The site on RecX, a regulatory protein from the Bacteroidota/Chlorobiota group, poses a mixed chemical problem. A binder must satisfy the backbone of an exposed strand, cover its aromatic side chains, and accommodate the acidic and basic residues of nearby helices. The binder here is a nanobody. All structures and changes in binding below are computed, and none has been checked by experiment.

Target sequence: MRPNEFKFNDKNPLSDLIPDEIYEKLYSRGFINEKSVRDYIIRKKFEALKAQNIPASKAIELIREDYPYLQFDTIRKIIYQTKK

Starting nanobody: DVQLVESGGGSVQAGGSLRLSCAASGKTFSIKIMGWFRQAPGKEREGVAAGYTSTGSTYYADSVKGRFTVSLDNAENTVYLQMNSLKPEDTALYYCAASTSAFLDSRGTVTFNYWGQGTQVTVSS

Structure prediction before any mutation:
């Protein structure tokens, strides 16, 4: 473990929004859309990288390290989510 | 653009208690996670406890679960570490730390990017 890292031993990818117990209840009842959660995590990482002044295309490539099965343009669409 | 200042360190007998405080200043609205690390002599620094500023949810290293409690006071931009049932093995320099990202990587870890100067905790047998 690197000396500046802390392992959050939880399974709640929405831990910044809701308590772990709430997430578990929603998940077990089928109220959680896993694709939507993935997309939210991707947007959080992009915002964190943008706050570090990392250019958008490089930020997307860094995100792809965690999601190698997603193409660049797919991640770009997730980040800029199209509205009707 | 975030500064962290620890206080509350000292010497105590085994079985005793101490309460550490860490005040944040600067762009504190950007802080998403605050926590505590420690470094014992001759060892690498390790994470002790951390919490989200948004929900107050807290997480602990296995070695301190049940003995240490982290708490956050968002109004004061302050994180506390209540240390009970202290052991000589808890002797270390304790650092306050903060992250401006709520992102967990694929290993479930957060990297902390702001650090205090540390406060010494010494536990005598």
């Amino acid at each position: 473990m690197r000396p500046n890292e802390f392992k959050f031993n939880d399974k709640n990818p929405l831990s910044d929004l809701i308590p772990d117990e709430i997430y578990e209840k929603l998940y077990s009842r089928g109220f959680i859309n896993e694709k939507s959660v993935r997309d939210y995590i991707i947007r959080k990482k992009f915002e964190a990288l943008k706050a570090q002044n990392i250019p958008a295309s490089k930020a997307i490539e860094l995100i792809r390290e965690d999601y190698p099965y997603l193409q660049f343009d797919t991640i770009r669409k997730i980040i800029y989510q199209t509205k009707k | 653009d975030v500064q962290l200042v620890e206080s509350g360190g000292g010497s105590v007998q085994a079985g005793g208690s101490l309460r550490l405080s860490c005040a944040a200043s600067g762009k504190t609205f950007s802080i998403k996670i605050m926590g505590w690390f420690r470094q014992a002599p001759g060892k690498e620094r390790e994470g002790v406890a951390a919490g989200y500023t948004s929900t107050g949810s807290t997480y602990y290293a296995d070695s301190v679960k049940g003995r240490f409690t982290v708490s956050l006071d968002n109004a004061e931009n302050t994180v506390y570490l209540q240390m009970n049932s202290l052991k000589p093995e808890d002797t270390a320099l304790y650092y306050c730390a903060a992250s401006t990202s709520a992102f967990l990587d694929s290993r479930g870890t957060v990297t902390f990017n702001y650090w205090g100067q540390g406060t010494q905790v010494t536990v005598s047998s």

Residues are numbered sequentially along each chain, not by an antibody scheme. At the start, the nanobody's CDR3 loop pairs with the target backbone from N4 to F8, while CDR2 lies against target F8 and the stretch from S15 to D20. Every replacement is made in the binder, and each trial is compared with the baseline, the best design so far.

## Trial 1

Y59 in CDR2 packs against target F6 and F8 and hydrogen-bonds to D10 and D20. F112 in CDR3 touches target F6 and pairs with the N4 backbone. Do Y59->L and F112->E favour or disfavour binding?

They are predicted to disfavour it, and no reliable pose emerges. Removing two rings beside target F6 may be costly, but their effects cannot be separated.

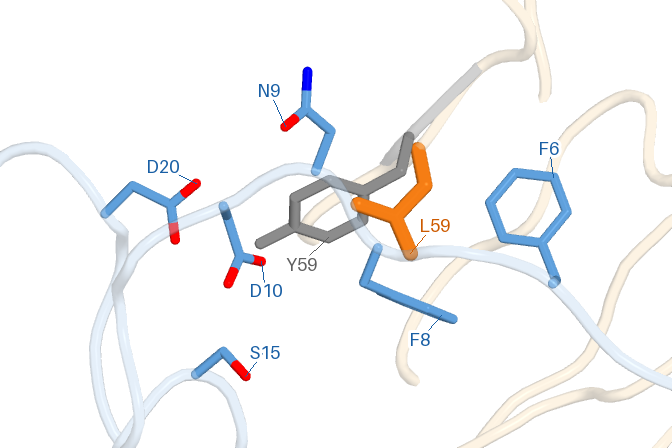
Y59->L overlaid on the baseline pose, with the old side chain gray, the new one orange, and target residues including F6, F8, D10 and D20 blue. Here and below, any dashes link polar atoms that lie close in one sampled model; the text goes by what most predictions agree on, which may be fewer bonds.

## Trial 2

In CDR3, S101 grazes target A48 and R107 forms a salt bridge with target E5. Would the nanobody bind better or worse after S101->Y and R107->Y?

Worse, by prediction. The binder cannot be placed confidently, so crowding by the new rings is only a guess.

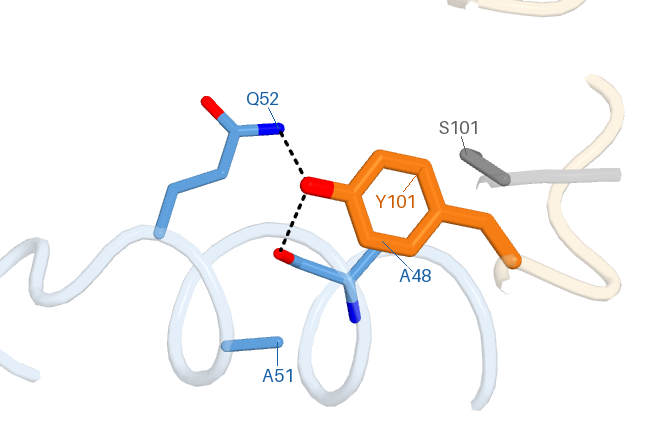
S101->Y beside target A48, A51 and Q52.

## Trial 3

In CDR3, L104 rests on target F8, and G108 pairs with that residue's backbone. Can I order L104->V and G108->V without worrying about losing binding?

No, binding is expected to drop, and the pose is uncertain. Branched valine may not fit where glycine brings the backbones together.

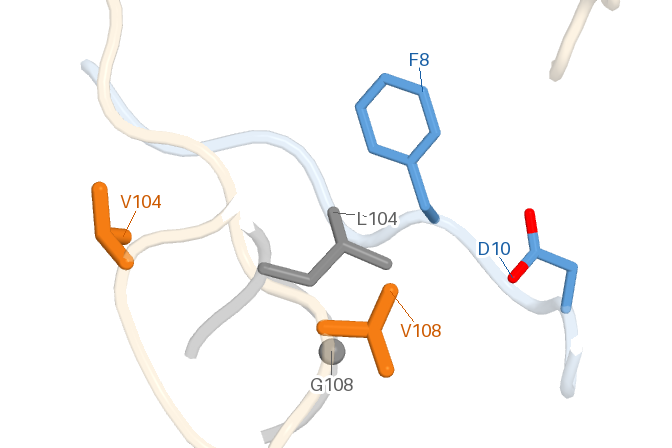
G108->V and L104->V overlaid on the baseline pose near target F8 and D10.

## Trial 4

T55 in CDR2 lies against target L17 and I18, and binder L104 against target F8. Do T55->S and L104->I favour or disfavour binding?

They are predicted to favour it, and both enter the baseline. S55 hydrogen-bonds to the target S15 backbone and contacts D16, L17 and I18, while I104 only brushes target F8. The new bond may outweigh the lost packing, though neither replacement is tested alone.

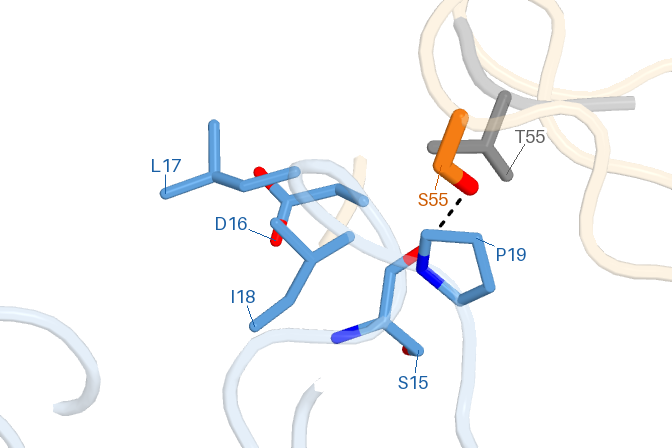
T55->S beside target S15 through P19.

## Trial 5

I33 in CDR1 and Y59 both touch target F8, and Y59 hydrogen-bonds to target D10 and D20. Would binding be better or worse after I33->L and Y59->I?

Far worse, in the computation, with no dependable pose. Isoleucine lacks tyrosine's hydroxyl, and both replacements probably reshape the surface that receives target F8.

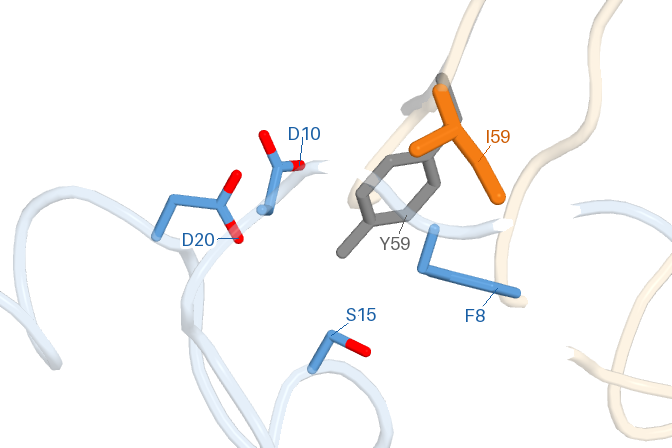
Y59->I near target F8, D10, S15 and D20.

## Trial 6

F103 in CDR3 lies on the target helix at K44, K45 and A48, while G108 pairs with target F8. Can I order F103->I and G108->N without losing binding?

No, predicted binding falls sharply, and the pose is unresolved. Isoleucine may cover the lysines' hydrocarbon stems less well than a ring, and asparagine may disturb the backbone pairing.

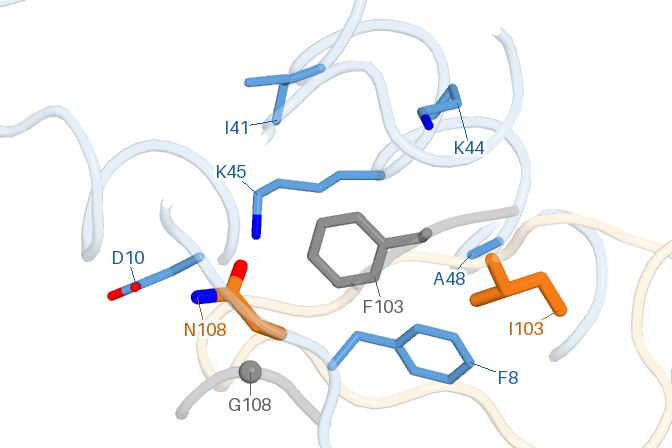
G108->N and F103->I with target F8, D10, K44, K45 and A48.

## Trial 7

Y52 in CDR2 contacts target F8 and D16 and hydrogen-bonds to S15, while R107 bridges to target E5. Do Y52->H and R107->Y favour or disfavour binding?

They disfavour it, as modelled. H52 keeps the same partners, while Y107 exchanges the salt bridge for a backbone hydrogen bond to target K7. The lost charge pair or the smaller ring at 52 could be responsible.

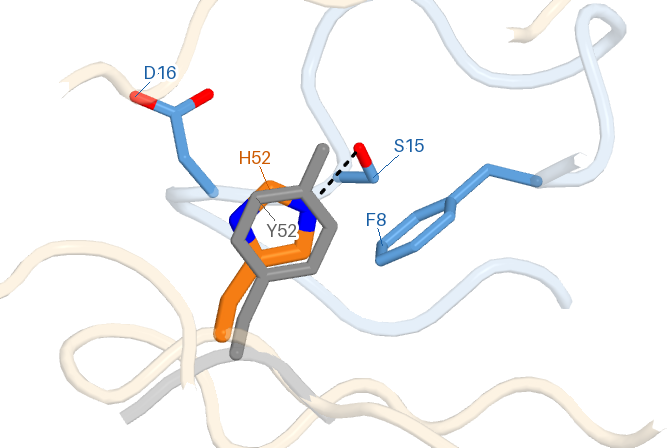
Y52->H against target F8, S15 and D16.

## Trial 8

I33 touches target F8, and F112 pairs with the target N4 backbone. Would the nanobody bind better or worse after I33->T and F112->L?

Much worse, the prediction says, and no trustworthy pose results. Both side chains shrink, which may loosen the hydrophobic support beneath the target strand.

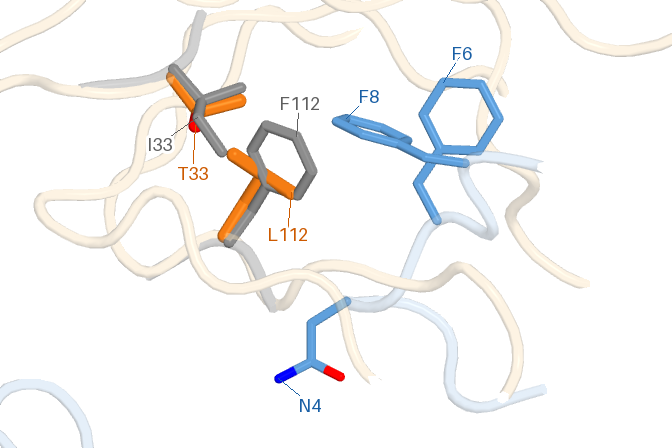
F112->L and I33->T overlaid on the baseline pose near target N4, F6 and F8.

## Trial 9

S101 now rests against target A48, and R107 still bridges to target E5. Can I order S101->G and R107->N without risking binding?

No, a large loss is predicted, with no clear placement of the binder. Glycine may make CDR3 too flexible, and asparagine cannot keep the charge pair.

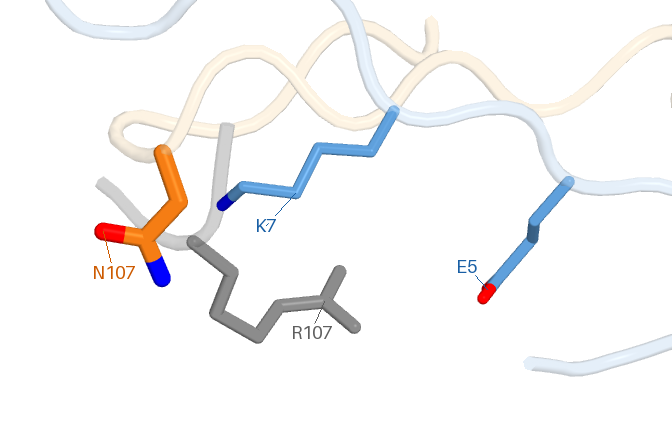
R107->N near target E5 and K7.

## Trial 10

Y52 sits against target F8, S15 and D16, and G108 bonds to the target F8 backbone. Do Y52->H and G108->W favour or disfavour binding?

They strongly disfavour it in the computation, leaving the pose uncertain. H52 keeps its contacts in trial 7, so suspicion falls on bulky tryptophan at the backbone pairing.

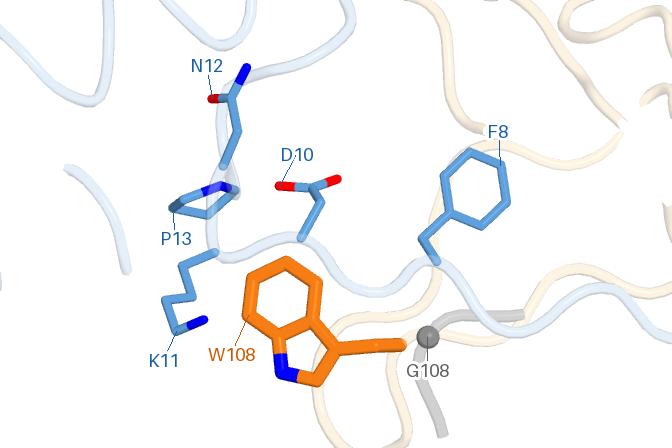
G108->W near target F8 and D10 through P13.

## Trial 11

Y59 touches target F8 and bonds to D10 and D20, whereas T111 in CDR3 only skims target N4 and E5. Would binding be better or worse after Y59->W and T111->Y?

Worse, by prediction, and without a reliable pose. Tryptophan is aromatic but may be unable to reproduce tyrosine's hydrogen bonds. The added bulk at 111 could also contribute.

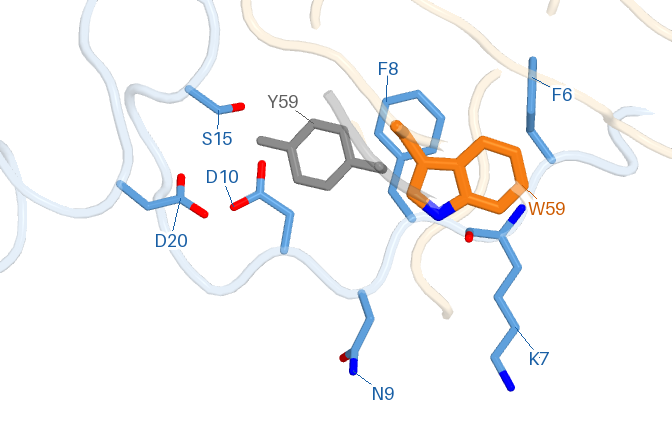
Y59->W among target F6 through D10, S15 and D20.

## Trial 12

S55 bonds to the target S15 backbone and contacts D16 through I18, while R107 pairs with target E5. Can I order S55->N and R107->S without worrying about losing binding?

Yes, binding is expected to improve, and both join the baseline. N55 keeps the bond to target S15 with less packing, S107 makes a backbone hydrogen bond to target K7, and framework F37 regains contact with target P3. The salt bridge appears dispensable here, perhaps offset by these new contacts.

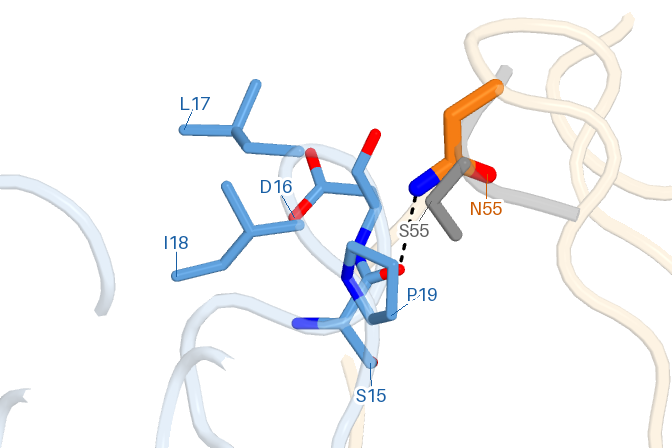
S55->N beside target S15 through P19.

## Trial 13

Y52 covers target F8 and bonds to S15, and F112 pairs with target N4. Do Y52->K and F112->L favour or disfavour binding?

They are predicted to disfavour it heavily, and no convincing pose forms. Flexible, charged lysine is probably a poor cover for target F8. F112->L also features in trial 8's large loss, so it may share the blame.

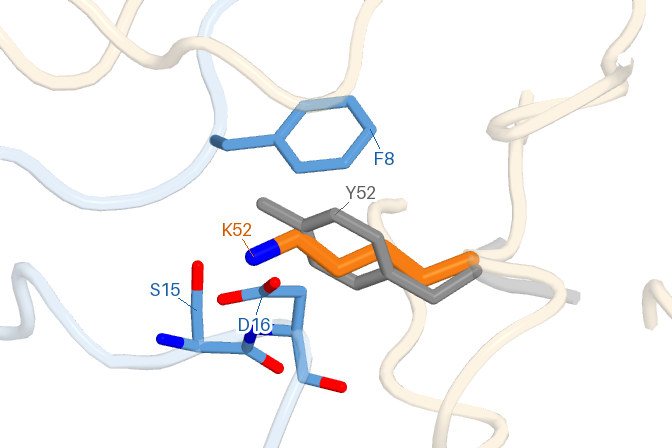
Y52->K overlaid on the baseline pose near target F8, S15 and D16.

## Trial 14

F103 lies on target K44, K45 and A48, and T109 in CDR3 touches target E5. Would the nanobody bind better or worse after F103->Y and T109->V?

Better, as modelled, and both pass into the baseline. Y103 keeps the helix contacts, while V109 reaches target M1 and K7 as well as E5, although binder S107 loses its bond to K7. Exchanging threonine's hydroxyl for a methyl plausibly suits the nonpolar parts of those side chains.

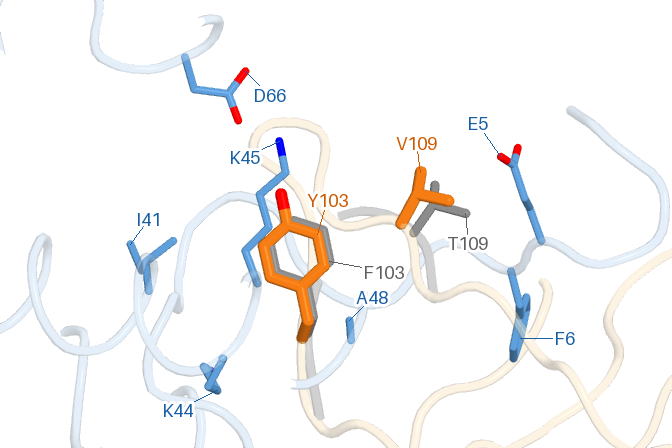
F103->Y and T109->V with target E5, F6, K44, K45 and A48.

## Trial 15

N55 bonds to the target S15 backbone, and S107 lightly touches target K7 and D10. Can I order N55->K and S107->G without losing binding?

No, computed binding drops steeply. K55 merely grazes target D16 through P19, and G107 grazes target K7. Binder S57 gains bonds to target S15 and D20, but the lost bond at 55 and a looser CDR3 may matter more.

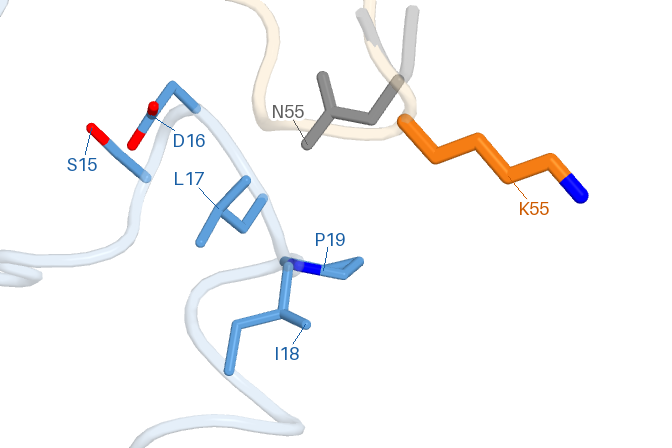
N55->K beside target S15 through P19.

## Trial 16

T100 in CDR3 brushes target A51, and V109 contacts target M1, E5 and K7. Do T100->V and V109->T favour or disfavour binding?

They are expected to disfavour it. V100 stays peripheral, T109 retains only target E5, and binder Y59 loses target D20. New helix contacts from binder S101 and Y103 apparently fail to compensate, which supports a preference for valine at 109.

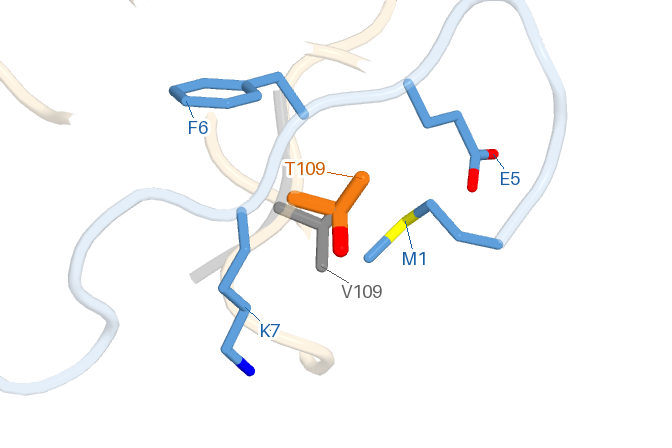
V109->T near target M1, E5, F6 and K7.

## Trial 17

N55 holds the target S15 backbone, while S107 skims target K7 and D10. Would binding be better or worse after N55->T and S107->R, which restore the starting residues?

Worse, in the prediction. R107 recovers the salt bridge to target E5, but T55 rests on target D16 and L17 without bonding to S15. Binder Y59 also shifts from target D20 to D10. The backbone bond may be worth more than the charge pair.

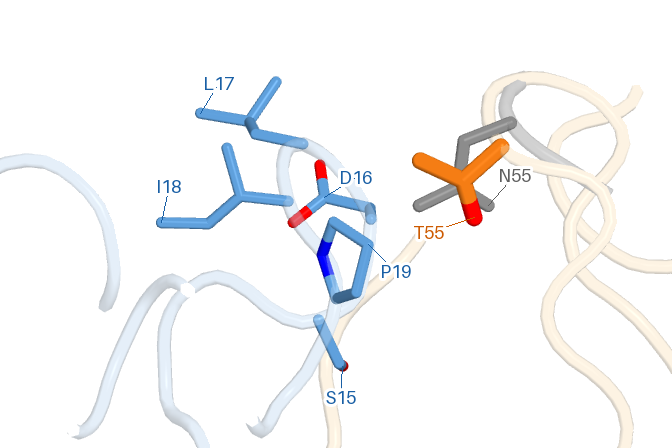
N55->T beside target S15 through P19.

## Trial 18

S54 in CDR2 hydrogen-bonds to the target D16 backbone, and Y103 covers target K44, K45 and A48. Can I order S54->H and Y103->N without risking binding?

No, a large drop is predicted, and the pose is unreliable. Histidine may be too big to keep serine's bond, and asparagine too small and polar to cover the helix.

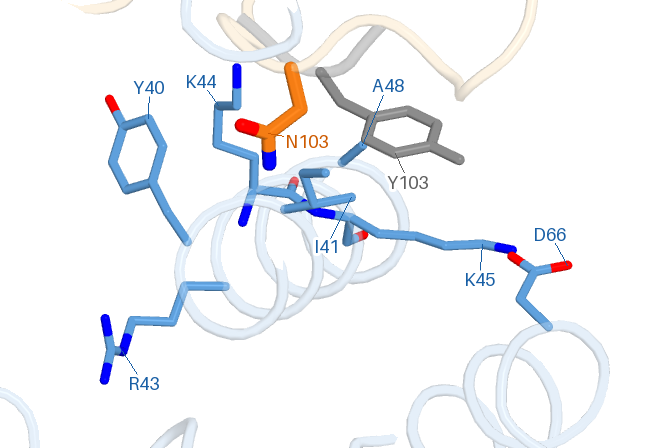
Y103->N near target I41, K44, K45, A48 and D66.

## Trial 19

Y103 rests on target K44, K45 and A48, and V109 on target M1, E5 and K7. Do Y103->W and V109->M favour or disfavour binding?

They disfavour it, as computed. Both keep their partners, and M109 adds target F6, so the packing does not explain the loss. Binder D105 comes close to target E5, and repulsion between them may contribute.

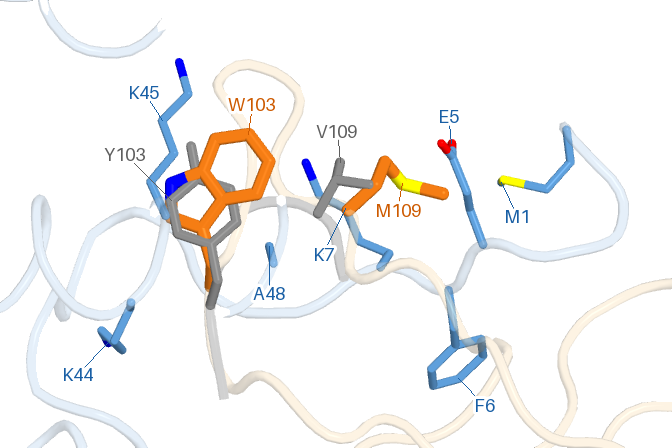
V109->M and Y103->W with target M1, E5 through K7, K44, K45 and A48.

## What this target wants

The best design is that of trial 14, which is predicted to bind far better than the start, with a moderately confident interface. It carries T55->N, F103->Y, L104->I, R107->S and T109->V.

Final nanobody: DVQLVESGGGSVQAGGSLRLSCAASGKTFSIKIMGWFRQAPGKEREGVAAGYTSNGSTYYADSVKGRFTVSLDNAENTVYLQMNSLKPEDTALYYCAASTSAYIDSSGVVTFNYWGQGTQVTVSS

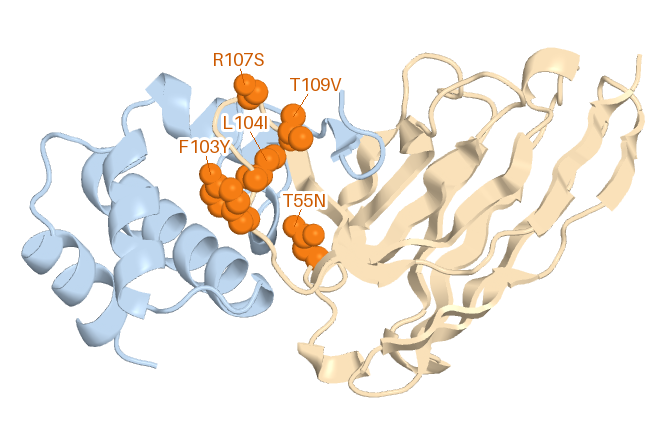
The final complex, with the target pale blue, the binder pale orange, and side chains that differ from the start as orange spheres.

The predictions favour keeping the backbone pairing of binder G108, V110 and F112 with target F8, F6 and N4, and surrounding target F8 with binder I33, A50, Y52 and Y59. Tyrosine suits 52 and 59, where it offers both a ring and a hydrogen bond. Small polar side chains are favoured at 54 and 55, to bond to the target backbone at D16 and S15. In CDR3, the preferences are tyrosine or phenylalanine at 103, against the target helix, and valine at 109, along the strand. Serine serves at 107 without a salt bridge.

The predictions argue against adding a side chain at 108, replacing I33, Y52, Y59 or F112, removing the ring at 103, or introducing glycine at 101 or 107. Extra bulk at 103 and 109 brings no predicted benefit either. Because every trial pairs two replacements, each of these single-position preferences remains an inference.